Mutating a nanobody against a Gaiavirus minor tail protein

A tryptophan on one of the target's helices is the most distinctive residue of this site, which also takes in a strand and neighboring loops. The target was the minor tail protein of Gaiavirus, possibly just one domain of it, and the binder was a nanobody.

Target sequence: MRTRTLEVIAPITPDMEVDVLRWLNRESFEIMAEDRGLMVIDYIETELDPKTISRESRELMPDARWVEFKVVCKYQPEIEELLNQHLGRQDD

Starting nanobody: QVQLQESGGGLVQAGGSLRLSCVASGRTDDDDIAVWFRQAPGKERKFVAAILVGDTSYAESVKGRFTISRDNAKNTVHLQMNSLKPEDTAVYYCHSIDFFDVAQYWGKGTQVTVSS

Predicted structure:
Amino acid sequence: MRTRTLEVIAPITPDMEVDVLRWLNRESFEIMAEDRGLMVIDYIETELDPKTISRESRELMPDARWVEFKVVCKYQPEIEELLNQHLGRQDD
Amino acid sequence: QVQLQESGGGLVQAGGSLRLSCVASGRTDDDDIAVWFRQAPGKERKFVAAILVGDTSYAESVKGRFTISRDNAKNTVHLQMNSLKPEDTAVYYCHSIDFFDVAQYWGKGTQVTVSS
């Protein structure tokens, strides 16, 4: 089996509804990963220092917290090409 | 590379309706979180509505008037805006939070102007 870390950075603003915040959790990401044949073996949330976010993003959303979500997954080698297509890693 | 393109904005009288669309060009599955934000002139960008699969969430100021939906066959997210008010005037942006893409997606925005 191969291992891959998937990550996304999301802005969390004070005016987001509780439901949207509830969607950003390990259980939801595990369901998304399992639908693609990935087994989640670790989950990490990190609140980023605003200084590491681009000035443009900070100016557009000055009251957002920026959270990085990482999911460490195991998967069978046979799905590698499909994963690369979904992750946008191919050059044209 | 994935690009988001908003459309459907325009000028409408108060009480009218508009339907916004956000088309993802590229590889985006229907299990991302799609979010509409809006930004009035001189103001910060504000949350409007979000959808994850079949679950939806709305800002209190738009509940009952706006409906977010997703057309997976066309890789498109819609925002149906009814009973529009002058305070709904803004540039509307779509955003996608997709766990399985390496880049975050923002559209360029579409202007909605509601006249009294």

All structures and outcomes were computed, with each mutation's effect inferred from a predicted interface and never measured. Nanobody residues are numbered sequentially, not by an antibody scheme. Every mutation was in the binder, and each trial was built on and compared with the running best.

Trial 1. L52V+F99M was predicted to be damaging. L52 in CDR2 had rested on the tryptophan, target W23, while F99 in CDR3 lay among target L6, V8, F29, M32, F69 and V71. The variant could not be placed reliably. Valine may have had too little reach, or flexible methionine may have filled that hydrophobic pocket less well than a ring.

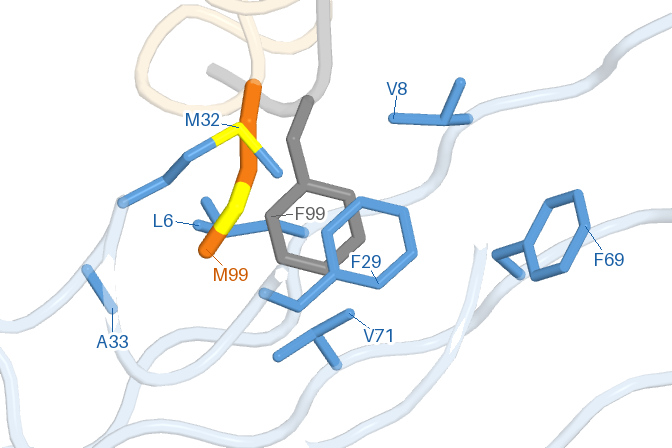
F99M near target L6, V8, F29, M32 and F69, with the old side chain gray, the new one orange and target residues blue, as in all close-ups. Only one of the repeated predictions is pictured each time, with dashes for its possible hydrogen bonds; the text counts only contacts that most of the models share.

Trial 2. With S57V+F99S, the modelled interaction got weaker, and the pose was uncertain. S57 in CDR2 had touched target E17. Serine at 99 would leave the hydrophobic pocket largely empty, a plausible cause, though the valine may have contributed.

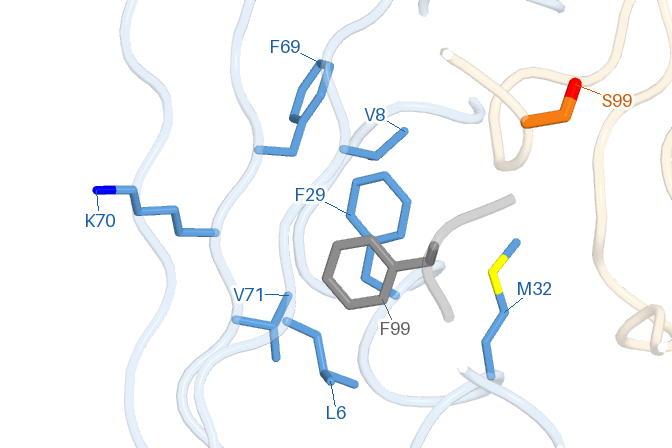
F99S, laid onto the earlier design's pose, near target L6, V8, F29, M32 and F69.

Trial 3. I33R+T56N+F100I lowered predicted affinity and gave no dependable pose. I33 in CDR1 had contacted target W23 and L24, and F100 in CDR3 had spanned target L6, M32, A33, R36 and L38. T56 in CDR2 was peripheral. Adding charge at one nonpolar contact and removing a ring from the other could each have hurt.

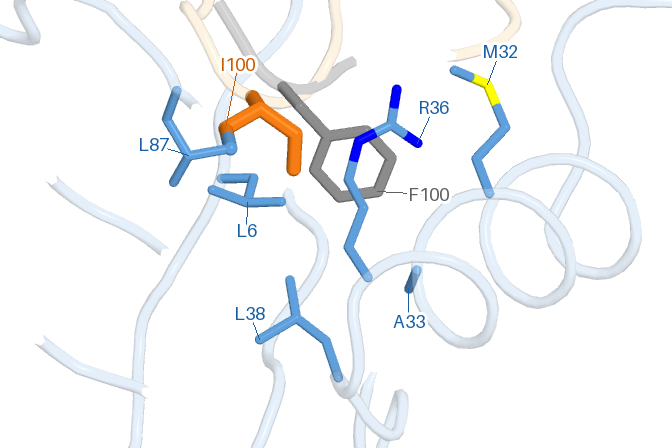
F100I near target L6, M32, A33, R36 and L38.

Trial 4. Y58W+A59G was computed to be unfavorable. Both CDR2 residues had only grazed target E17, and the variant's placement was uncertain, so the contacts did not explain the loss.

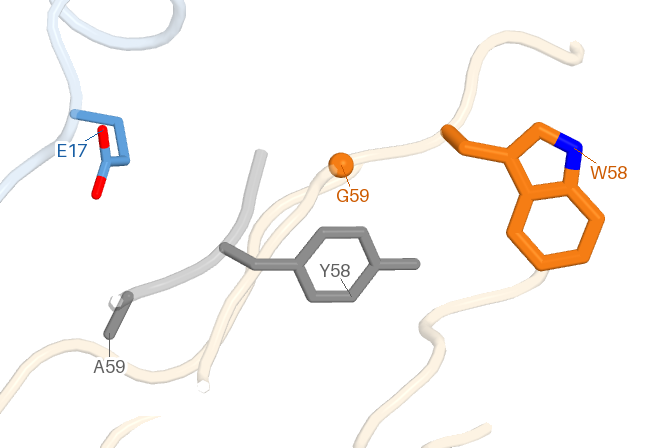
Y58W+A59G, laid onto the earlier design's pose, near target E17.

Trial 5. For L52D+D101T+V102I, predicted affinity was lower, with no trustworthy pose. In CDR3, D101 had brushed target H86 and L87, and V102 only L87. Aspartate at 52 would set a charge against target W23 in place of a hydrophobic side chain, perhaps the costliest of the three changes.

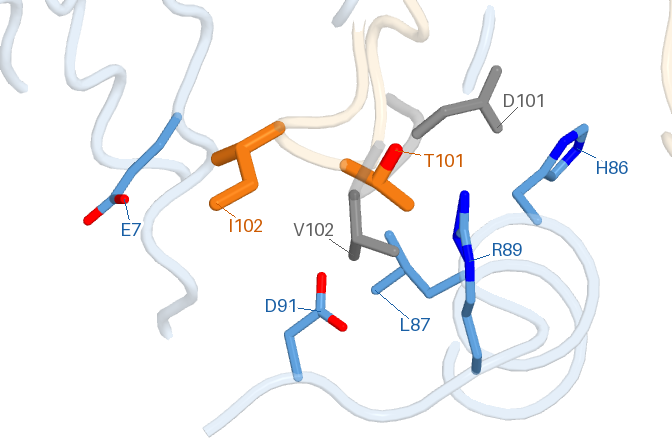
V102I+D101T near target E7, H86 and L87.

Trial 6. I33N+T56I weakened the modelled interaction and left the binder's position unresolved. T56 had been at the fringe of target D19 and W23. Polar asparagine, like arginine earlier, may have been a poor partner for target W23 and L24, although position 56 changed both times.

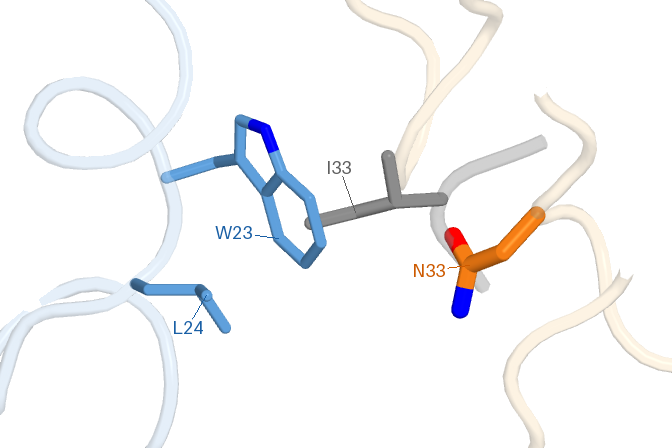
I33N near target W23 and L24.

Trial 7. D29S+I51L+F99K was predicted to be damaging, again without a reliable pose. D29 in CDR1 had formed a salt bridge with target R36, which serine could not do, and I51 in CDR2 had skimmed target W23. Lysine at 99 was a likely liability, since burying a charge among hydrophobic residues is expensive.

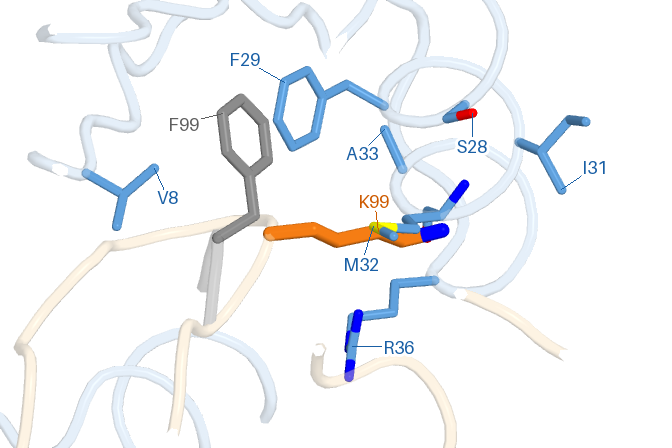
F99K, laid onto the earlier design's pose, near target V8, F29, M32 and R36.

Trial 8. The combination D31S+I51V+S57Y was computed to be unfavorable. D31 in CDR1 had touched target M32 and made a second salt bridge to target R36. Losing that charge or crowding position 57 with tyrosine might have been responsible, but the pose was too uncertain to tell.

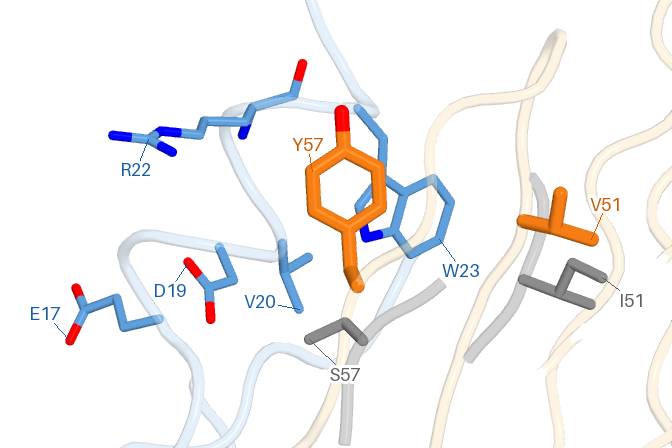
S57Y+I51V near target E17, D19 and W23.

Trial 9. With L52M+D101R+V102S, the modelled interaction got much stronger, and this became the running best. M52 kept the contact with target W23 and also reached target M32. Two marginal CDR3 positions became engaged: R101 hydrogen-bonded to the backbone of target H86 and lay against L87, while S102 hydrogen-bonded to the backbone of target E7, on the strand.

Elsewhere, binder K46 gained a salt bridge to target D63 and binder S57 a hydrogen bond to target D19, while framework F47 lost some contacts. Longer hydrophobic reach and new polar pairings probably helped, but no single mutation could be credited.

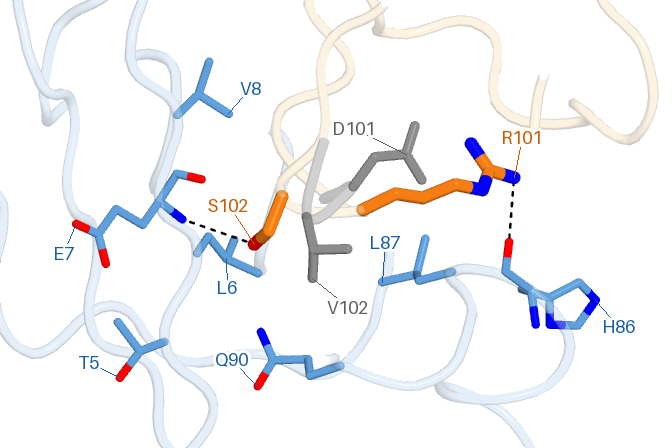
V102S+D101R near target E7, H86 and L87.

Trial 10. T28I+D98S+A103G made the modelled interaction weaker. Position 28 in CDR1 stayed clear of the target. In CDR3, S98 grazed target E7 and V8, much as D98 had grazed V8, and G103 lost alanine's faint contact with both. The binder's K46 salt bridge disappeared, and I97 and F99 each lost a contact. Glycine may have loosened the loop.

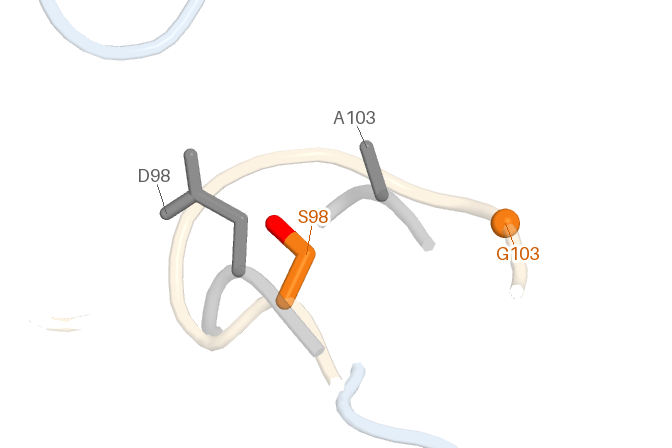
A103G+D98S, with no target residue close enough to be drawn.

Trial 11. After I51Q+S57V, predicted affinity was far lower. Q51 lost isoleucine's light touch on target W23. V57 still sat against target D19 and W23 but had no hydroxyl for the hydrogen bond to D19. That loss may have mattered, as may the polar substitution at 51.

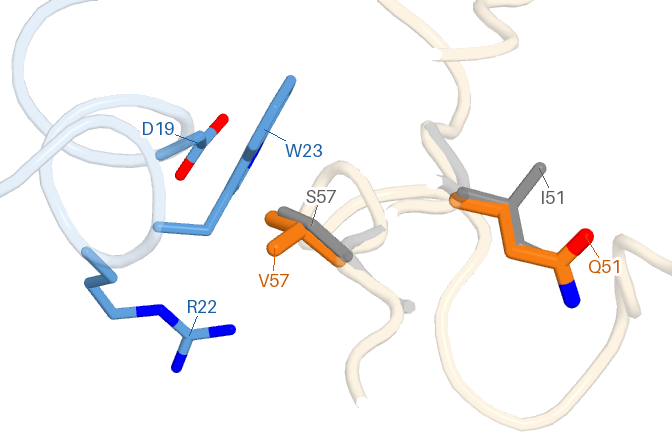
S57V+I51Q, with the old binder laid onto the new pose, near target D19, R22 and W23.

Trial 12. F99M+F100D+R101I was predicted to be severely damaging. The pose shifted, and M99 kept target F29 and found other neighbors but left V8 and F69. D100 retained only target L87 from phenylalanine's broad patch, and I101 lost steady contact. Binder R45 and S102 also lost their hydrogen bonds to the target backbone. Removing both rings probably unseated CDR3.

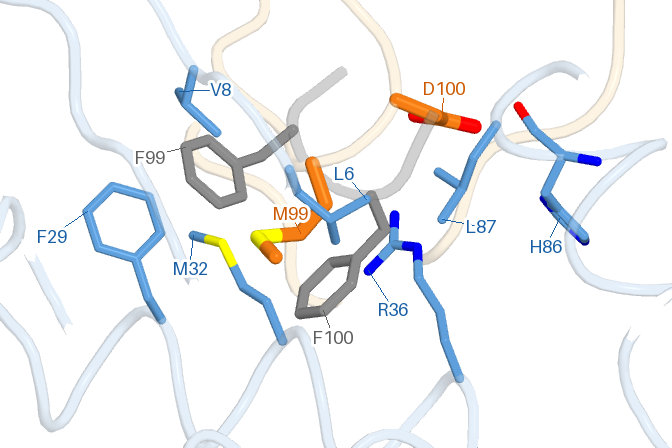
F99M+F100D near target L6, V8, F29, M32 and L87.

Trial 13. I97Y+S102Y was computed to be highly unfavorable, and no convincing pose emerged. I97 in CDR3 had fitted against target V8 and A10, and S102 had bonded to the backbone of target E7. There may have been too little room along this strand for two tyrosines.

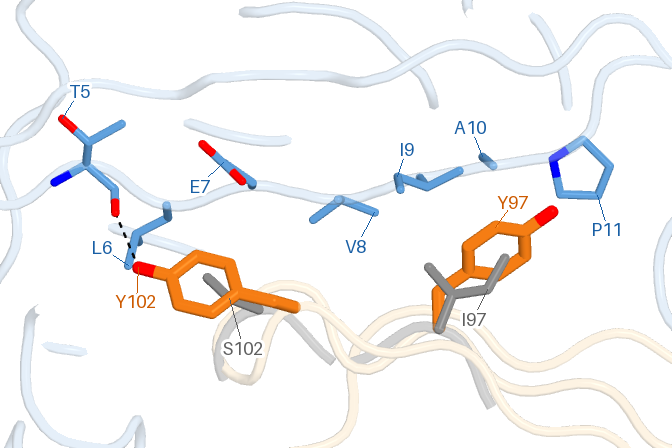
S102Y+I97Y near target E7, V8, I9 and A10.

Trial 14. D29Y+I33V raised predicted affinity and was carried forward. Y29 gave up the salt bridge to target R36 without finding a steady partner, and V33 touched target W23 and L24 more lightly than isoleucine had. The contacts did not account for the gain, but that salt bridge was apparently dispensable.

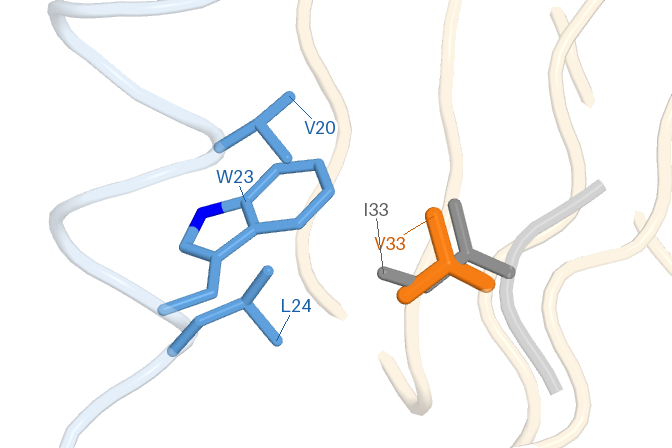
I33V near target W23 and L24.

Trial 15. Y29F+D98S was predicted to be advantageous and became the running best. Lacking tyrosine's hydroxyl, binder F29 settled against target L87, while S98 came just within reach of target V8. Binder F100 gained contact with the target's own F29, although R101 lost its hydrogen bond to target H86. Better hydrophobic packing may explain the gain. D98S had also appeared in the unfavorable trial 10, so its own effect remained unclear.

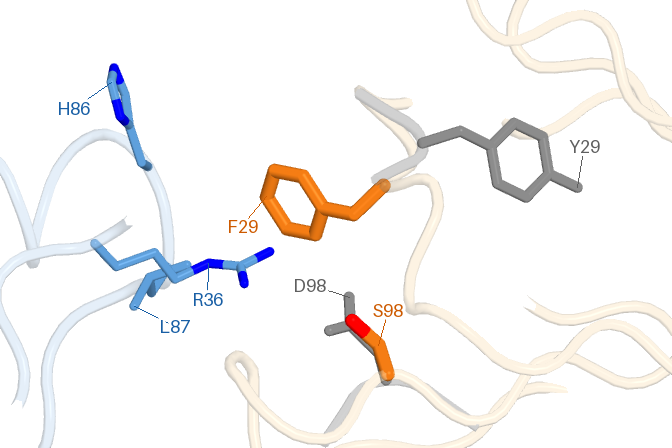
Y29F+D98S near target R36, H86 and L87.

Trial 16. With M52Y+S57H, the modelled interaction got much weaker. Y52 kept target W23 and M32 but lost L24. H57 preserved the hydrogen bond to target D19 and added one to the backbone of D15, yet binder F29 and F100 lost their newest contacts. The bulkier pair around target W23 may have disturbed the fit more than an extra bond could repay.

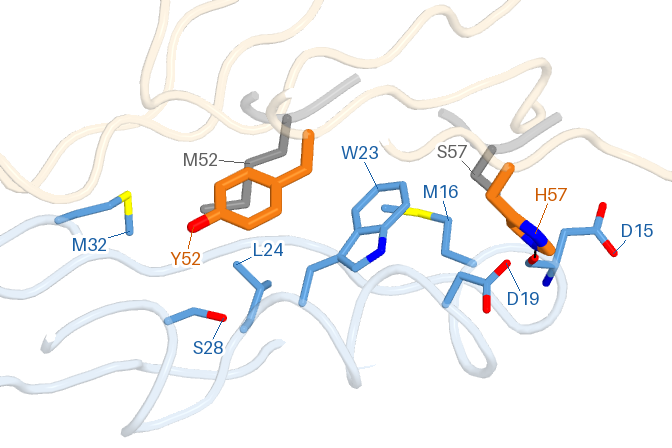
S57H+M52Y near target D15, D19, W23, L24 and M32.

Trial 17. F29W+F99Y+S102R sharply lowered predicted affinity. The pose moved, and W29 left target L87. Y99 kept target F29 and gained M32 but lost V8, L24 and F69. R102 touched target I9 instead of bonding to E7, and binder R45 lost its backbone hydrogen bond. All three side chains were larger, and the hydroxyl at 99 may have been unwelcome in the hydrophobic pocket.

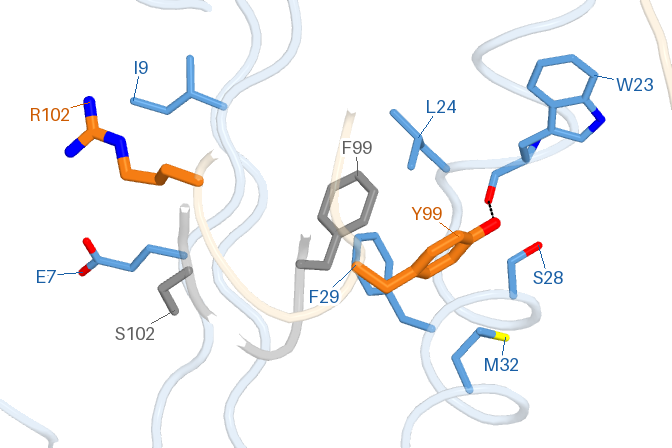
F99Y+S102R near target E7, I9, L24, F29 and M32.

The best design overall came from trial 15 and carried D29F+I33V+L52M+D98S+D101R+V102S. Its predicted affinity was far higher than that of the starting nanobody, and its interface was modelled with confidence.

Final nanobody: QVQLQESGGGLVQAGGSLRLSCVASGRTFDDDVAVWFRQAPGKERKFVAAIMVGDTSYAESVKGRFTISRDNAKNTVHLQMNSLKPEDTAVYYCHSISFFRSAQYWGKGTQVTVSS

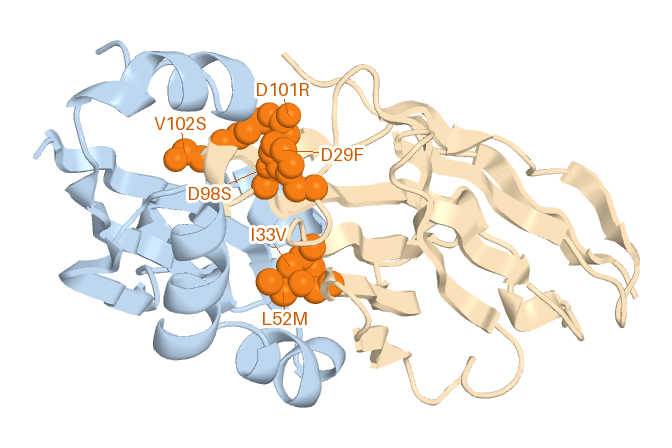
The whole final complex, with the target pale blue, the binder pale orange and side chains that differ from the start as orange spheres.

The predictions favored a hydrophobic center built on binder F99 and F100, the first against target V8, L24, F29 and F69, the second across target L6, M32, L38 and their neighbors. Around target W23, they favored a flexible methionine at binder 52, a modest aliphatic residue at 33 and a small hydrogen-bonding serine at 57. Along the target strand, they favored I97 for packing, with S102 and Q104 bonding to the backbone. Binder F29 and R101 covered target L87.

Binder D31 kept its salt bridge to target R36. The framework, never mutated, supplied F37, F47 and W106 against target M16 and M61, a backbone bond from R45 to target L60, and K46 paired with target D63.

The predictions argued against replacing either CDR3 phenylalanine, placing charged or polar residues at 33 or aspartate at 52, and putting bulky side chains at 57, 97 or 102. Because mutations always came in groups, these preferences are inferences from combinations.